Nanobody variants against a Gordonia YbaB/EbfC family protein

The target was a YbaB/EbfC family nucleoid-associated protein from Gordonia.

Target sequence: MTESFDPQQLQHRLLAMQEEIMAAELSGSSPGGEVAVTGDGVGRVSAVRIDPALDRDDLGRLQDLIVAALDDLADRREALAAAKTSALSGGFAAPTFDFGDDAAVPRTSDGLIDLG

Starting nanobody, numbered sequentially like the target: QVQLQESGGGLVQPGGSLRLSCAASGSIPSIYRMGWYRQVPGKERELVATIRKKEKTLFADSARGRFTISRGNAKNTVYLQMNNLKPEDTAVYYCWSRAGTYFAGTTWGQGTQVTVSS

Structure prediction before any mutation:
């Protein structure tokens, strides 16, 4: 019979979680869809798409949209990590771990997943 | 499904102020990003401001310094305080939101008209 706290089991689950995050494909975009950025769960960007109808002579507007898309991608990465961490905690009954910068974080995300 | 309702638009003189509100209702999953776009007549629409959970904000250059975005306590409401308004700020202002899953799309409001007449 396995104890609910097992350091080797925890390590295997952490490694599996890391692999899932590294394999994830996420897309962030400006709210209007003018710019979209694709990346993985650890922050590597692999593609950028810019709406060809966008006025390319307005560099300031384009820069703002790129930042918005990158910010959205970062939020989605954080939501992914929080969802995976929550699944790990739910499957492992351990002494209290403090993952948190937020009172809700030990069981849920820090604001990048579906919170009110 | 989330529904967004904008309010607070209207007619104001140059140099004046307006406060727009956007309230989220309906089947509300966690909402962790909200913000504003605008479309000025004859111009392309543009991002104005974004607010995230914990009050982190992002502003377009055109809004920085004159506009403030904030979130209401314990409710899914976002405010855009617009100060020192100029005729160039005349536009339809659209609220938007994104639910807190890593694949959620953007929800849009119907817009509220802001007119700055000189």
């Amino acid at each position: 019979m396995t104890e609910s706290f097992d350091p080797q089991q925890l390590q295997h689950r952490l490694l599996a979680m890391q692999e899932e995050i590294m394999a994830a494909e996420l897309s962030g975009s400006s709210p209007g869809g003018e710019v979209a950025v694709t990346g993985d769960g650890v922050g590597r960007v692999s593609a950028v798409r810019i709406d060809p109808a966008l006025d390319r002579d307005d560099l300031g507007r384009l820069q703002d949209l790129i930042v918005a898309a990158l910010d959205d991608l970062a939020d989605r990465r954080e939501a992914l990590a929080a969802a995976k961490t929550s699944a790990l905690s739910g499957g492992f009954a351990a002494p209290t771990f403090d993952f948190g910068d937020d009172a809700a974080v030990p069981r849920t995300s820090d604001g990048l997943i579906d919170l009110g | 499904q989330v529904q967004l309702q904008e309010s607070g638009g209207g007619l104001v003189q140059p140099g004046g102020s307006l406060r727009l509100s956007c309230a989220a209702s309906g089947s509300i999953p966690s909402i962790y990003r909200m913000g504003w776009y605008r479309q000025v007549p004859g111009k392309e629409r543009e991002l104005v401001a974004t607010i995230r959970k914990k009050e982190k904000t992002l502003f377009a250059d055109s809004a920085r310094g004159r506009f403030t975005i904030s979130r209401g306590n314990a409710k899914n409401t976002v405010y855009l305080q617009m100060n020192n308004l100029k005729p160039e700020d005349t536009a339809v202002y659209y609220c938007w939101s994104r639910a807190g899953t890593y694949f959620a799309g953007t929800t849009w409001g119907q817009g509220t008209q802001v007119t700055v007449s000189s």

All structures and binding effects here were predicted by computer rather than measured in a laboratory.

1. The first variant combined S30A, W96M, A99L and Y102T. In CDR3, Trp96 had packed against target Pro31, while Tyr102 lay against target Leu26, Arg76, Ala79 and Leu80. Ser30 and Ala99 had no lasting contacts. Checked in silico, the set looked like a downgrade. No reliable pose emerged, perhaps because two aromatic contacts were removed at once.

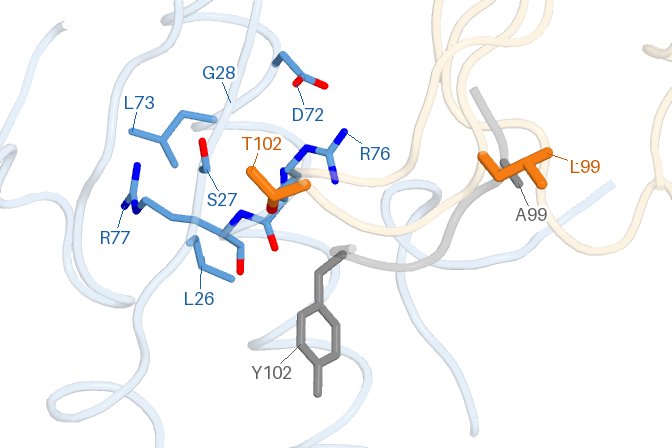
Y102T and A99L overlaid on the earlier pose, with old side chains gray, new ones orange and target residues, including Leu26 and Arg76, blue. The close-ups each come from a single predicted structure, whose polar contacts are dashed; the text goes by what most predictions agree on, which may be fewer bonds.

2. Next came R33S, G100D, Y102D and T106H. Arg33 in CDR1 had formed salt bridges with target Asp71 and Asp75, Tyr102 covered the Leu80 patch, and Gly100 and Thr106 only grazed the target. The modelled interface was plausibly less stable, and its geometry was uncertain. Removing an arginine and adding two carboxylates probably suited the acidic target helix poorly.

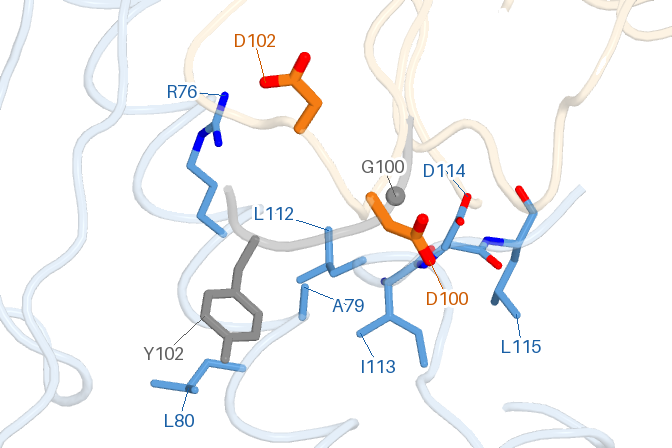
Y102D and G100D overlaid on the earlier pose near target Arg76, Ala79 and Leu80.

3. A104G removed a methyl group from a CDR3 residue whose backbone hydrogen-bonded to target Arg76. The variant was predicted to gain affinity and became the running best. Gly104 kept that bond and, in a shifted pose, the binder's Thr101 added another to Arg76, although Arg33 lost its bridge to target Asp71. Glycine's flexibility may have helped the loop settle.

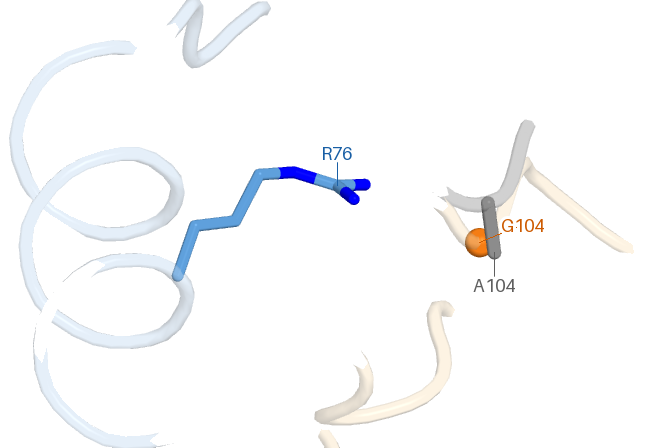
A104G beside target Arg76.

4. R98P replaced a CDR3 arginine that had paired with target Asp72 and touched target Pro31, despite lying near the like-charged target Arg76. Its predicted effect on binding was strongly unfavorable. The binder had no dependable placement. Proline could not supply the salt bridge and may also have distorted the base of the loop.

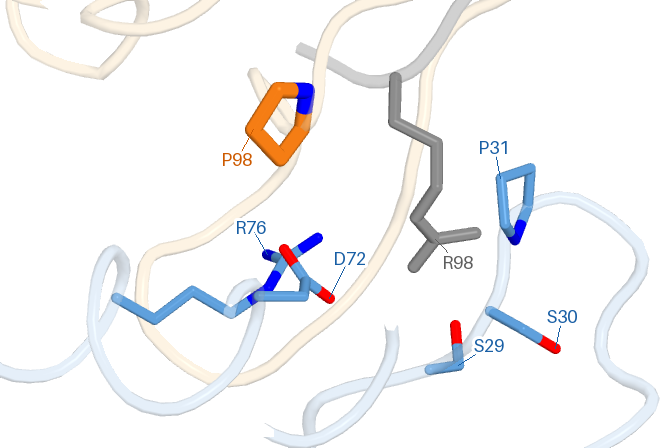
R98P with target Pro31, Asp72 and Arg76.

5. R98E reversed the charge of the same partner of target Asp72. With it in place, the modelled binder appeared to underperform the running best by a wide margin, again without a trustworthy pose. Glutamate might have complemented target Arg76, but together with the proline result this suggested that pairing with Asp72 mattered more.

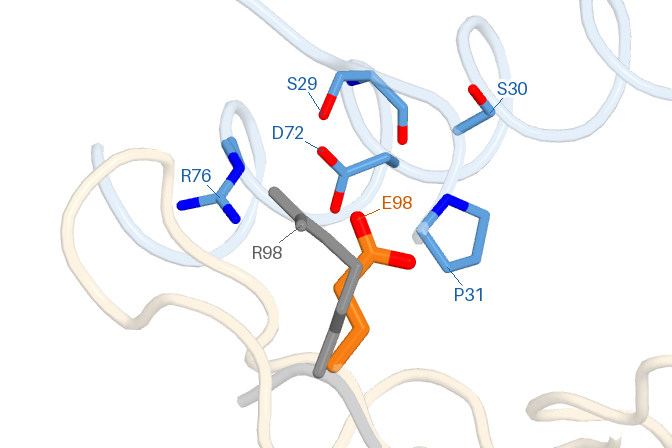
R98E overlaid on the earlier pose near target Asp72 and Arg76.

6. G100I, Y102L, G105Y and T106D all fell in CDR3. The glycines had only brushed the target, Tyr102 rested on target Leu26, Arg76 and Leu80, and Thr106 hydrogen-bonded to the backbone of target Pro31. The mutant was expected to bind far less avidly than the running best. With no reliable pose, the cause was unclear, though replacing two glycines could have reshaped the loop.

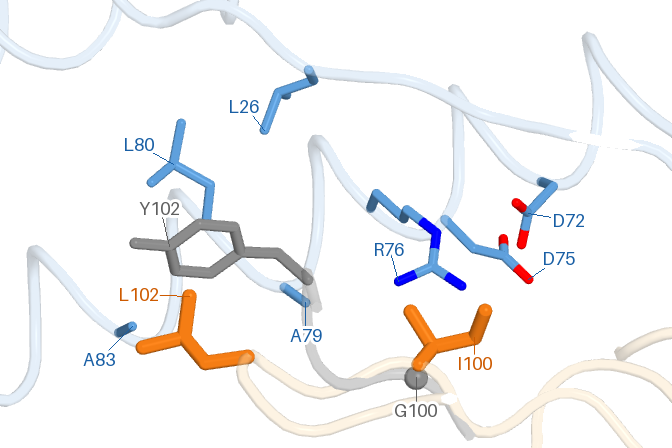
Y102L and G100I overlaid on the earlier pose near target Leu26, Arg76, Ala79 and Leu80.

7. This variant carried R33G, R98Y, Y102D and G105K. Between them, the two arginines had bridged to target Asp72 and Asp75, while Tyr102 covered target Leu26 and Leu80 and Gly105 skimmed target Arg76. In silico, it looked like a severe downgrade. No credible complex formed, plausibly because ion pairs and nonpolar packing were given up together.

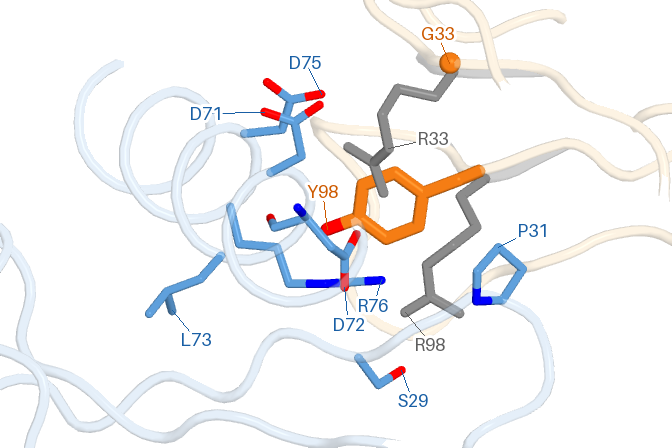
R98Y and R33G overlaid on the earlier pose near target Asp71, Asp72 and Asp75.

8. Y32R replaced a CDR1 tyrosine that had no steady hold on the target. The predicted interface was plausibly more stable, and the replacement was carried forward. Arg32 bridged to target Asp75 and Glu78, so the gain likely came from matching unused negative charge. As the pose moved, the binder's Arg33 and Arg52 gained bridges to target Asp71 and Asp75, respectively, and its Arg98 bonded to the backbone of target Ser29. Thr101 lost its bond to target Arg76.

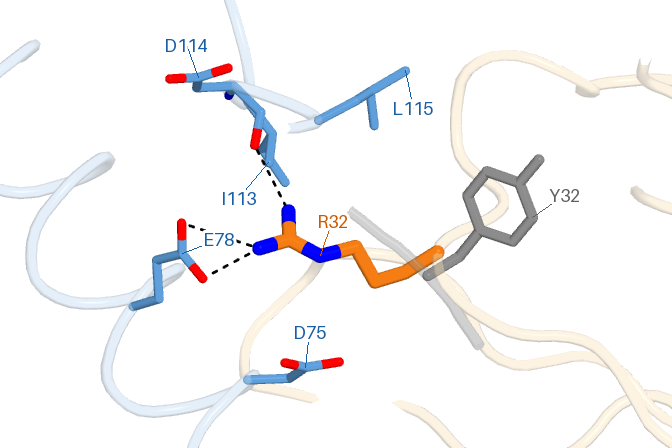
Y32R with target Asp75 and Glu78.

9. K54D was paired with R98K. Lys54 in CDR2 had hardly reached target Gly116, whereas Arg98 bridged to target Asp72 and hydrogen-bonded to the backbones of target Ser29 and Ser30. The variant was predicted to lose affinity. Lys98 kept the salt bridge and a bond to Ser29 but lost both backbone bonds, and Asp54 made no stable contact. Arginine's extra hydrogen-bond donors may have mattered, though the added negative charge could also have hurt.

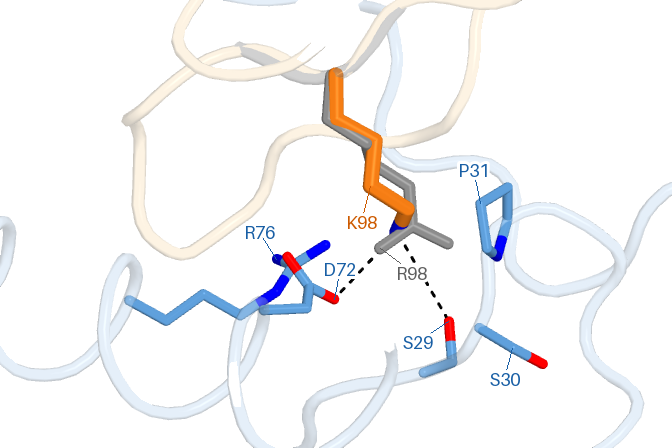
R98K near target Ser29, Ser30 and Asp72, with the old binder overlaid on the new pose.

10. R32S and Y102R replaced the partner of target Asp75 and Glu78 and the ring lying across target Leu26, Arg76, Ala79, Leu80 and Ala83. The computed effect on binding was roughly null, and neither was kept. Ser32 hydrogen-bonded to Asp75, while Arg102 still packed against Leu26 and Leu80 and kept the backbone bond to Arg76. Arg33 lost its bridge to target Asp71. Arginine's long aliphatic stem may have partly stood in for the ring.

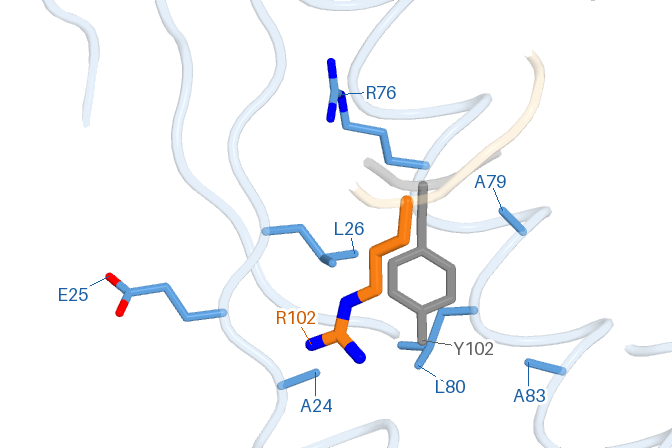
Y102R with target Leu26, Arg76 and Leu80.

11. G100L and Y102M changed a glycine that grazed target Ala79 and the tyrosine on the adjoining patch. With both in place, the binder appeared in the prediction to outbind the running best, which it replaced. Leu100 packed against target Asp75, Glu78 and Ala79. Met102 covered Ala79 and Leu80 and retained the backbone bond to Arg76. Nonpolar coverage of the helix probably outweighed the contacts lost at binder Leu58 and Asp61, but neither replacement could be credited alone.

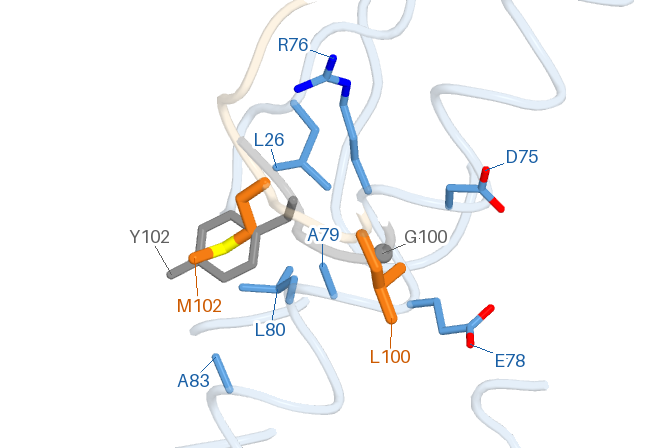
Y102M and G100L with target Asp75, Glu78, Ala79 and Leu80.

12. T106M replaced the CDR3 threonine that touched target Pro31 and hydrogen-bonded to its backbone. The mutant was expected to bind much less avidly than the running best. Met106 still touched Pro31 but lost the bond, and the shifted pose cost the binder's Arg32 both salt bridges. The small, polar threonine had probably helped hold the binder in register.

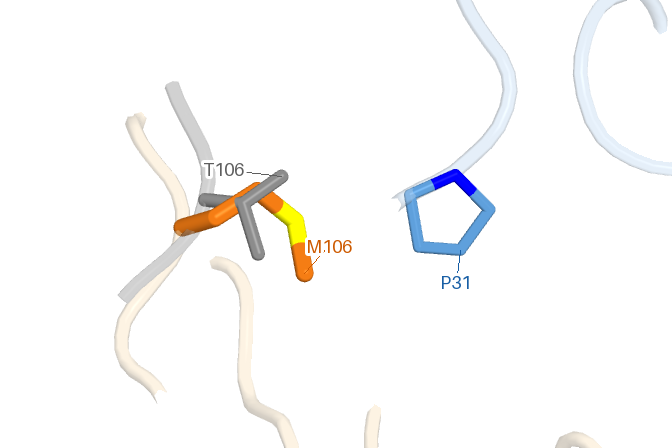
T106M beside target Pro31.

13. S30T in CDR1 came with R52Q, K56P and F59I in CDR2. By then Arg52 only brushed target Asp75 and Phe59 only brushed target Asp64, while the other two had no persistent contacts. Checked in silico, the set looked like an upgrade, and all four were kept. The pose shifted, but Ile59 merely grazed Asp64 and the rest formed nothing lasting, so the contacts did not explain the gain.

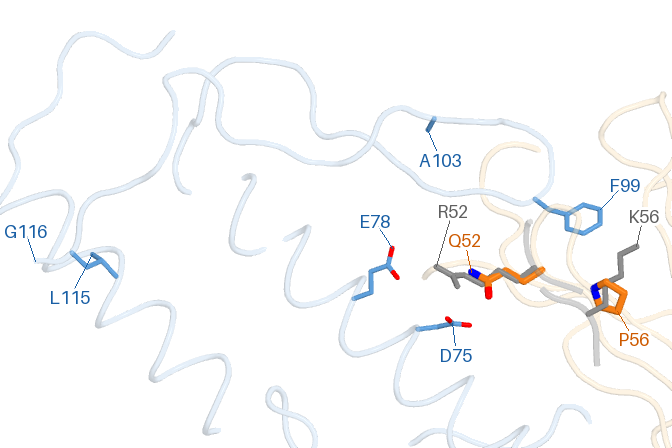
R52Q and K56P with target Asp75, Glu78 and Phe99.

14. I31L swapped isomers at a CDR1 position that had packed against target Phe99. The modelled interface was plausibly as stable as before, and Ile31 stayed. Leu31 lost the contact, while the binder's Arg98 added packing against target Asp72. The lost contact was probably minor or offset.

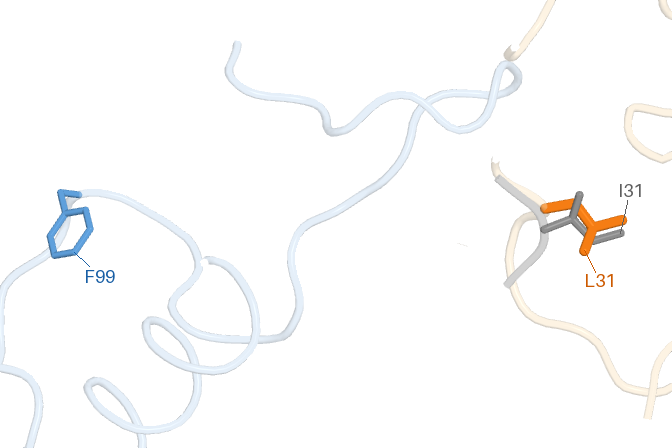
I31L near target Phe99.

15. T101Y enlarged a CDR3 residue that had only skimmed target Arg76 and Ala79. The variant was predicted to lose affinity. Tyr101 skimmed the same two residues, so the ring added no packing, and the contacts offered no reason for the decline.

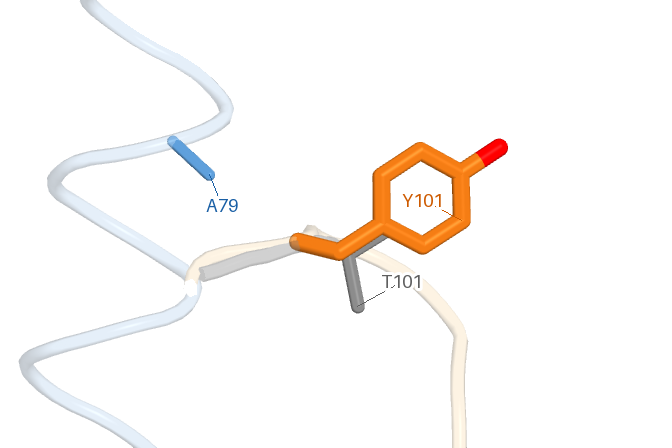
T101Y near target Ala79.

16. R33G and M102I replaced the arginine bridging target Asp71 and Asp75 and the methionine on target Ala79 and Leu80. The predicted effect on binding was strongly unfavorable. Gly33 made neither bridge. Ile102 kept the packing, but both it and binder Gly104 lost their backbone bonds to target Arg76. A new bond from binder Gln52 to Asp75 apparently could not compensate, and either replacement could have driven the loss.

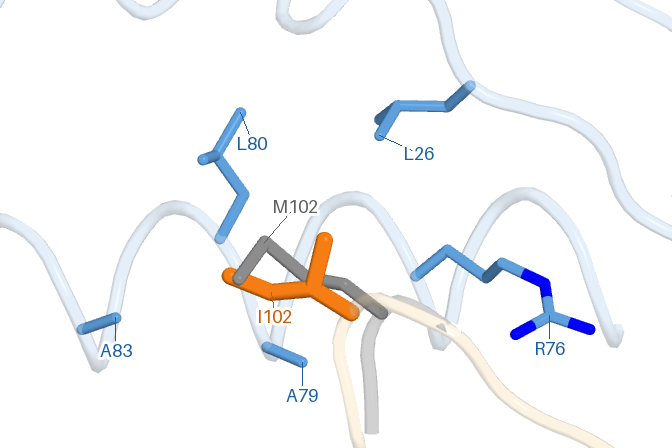
M102I with target Arg76, Ala79 and Leu80.

The best design overall was variant 13, carrying S30T, Y32R, R52Q, K56P, F59I, G100L, Y102M and A104G. It was predicted to bind far better than the start, with a confidently modelled interface.

Final sequence: QVQLQESGGGLVQPGGSLRLSCAASGSIPTIRRMGWYRQVPGKERELVATIQKKEPTLIADSARGRFTISRGNAKNTVYLQMNNLKPEDTAVYYCWSRALTMFGGTTWGQGTQVTVSS

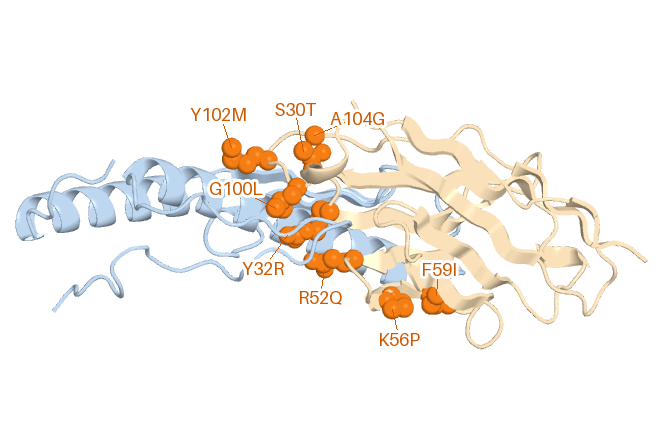
The final complex, with the target pale blue, the binder pale orange and side chains differing from the start as orange spheres.

The predictions favored arginines at binder positions 32, 33 and 98, facing the target's acidic Asp71, Asp72, Asp75 and Glu78. Arg98, which also bonded to target Ser29 and Ser30, had the clearest support. Arg33 was lost only in poorer combinations, whereas Arg32 could be traded away in one pairing. They also favored nonpolar Leu100 and Met102 around target Ala79 and Leu80, with a flexible Gly104 and backbone bonds from positions 102 and 104 to target Arg76.

The target's Pro31 loop was best met by the small, hydrogen-bonding Thr106, alongside binder Tyr37, Trp96 and Trp108. Target Phe99 lay against binder Ile31, Met34, Ile51, Arg71 and Val78, though that site was little tested. The predictions argued against proline or glutamate at 98, methionine at 106 and tyrosine at 101, and every variant that added an acidic residue fared worse.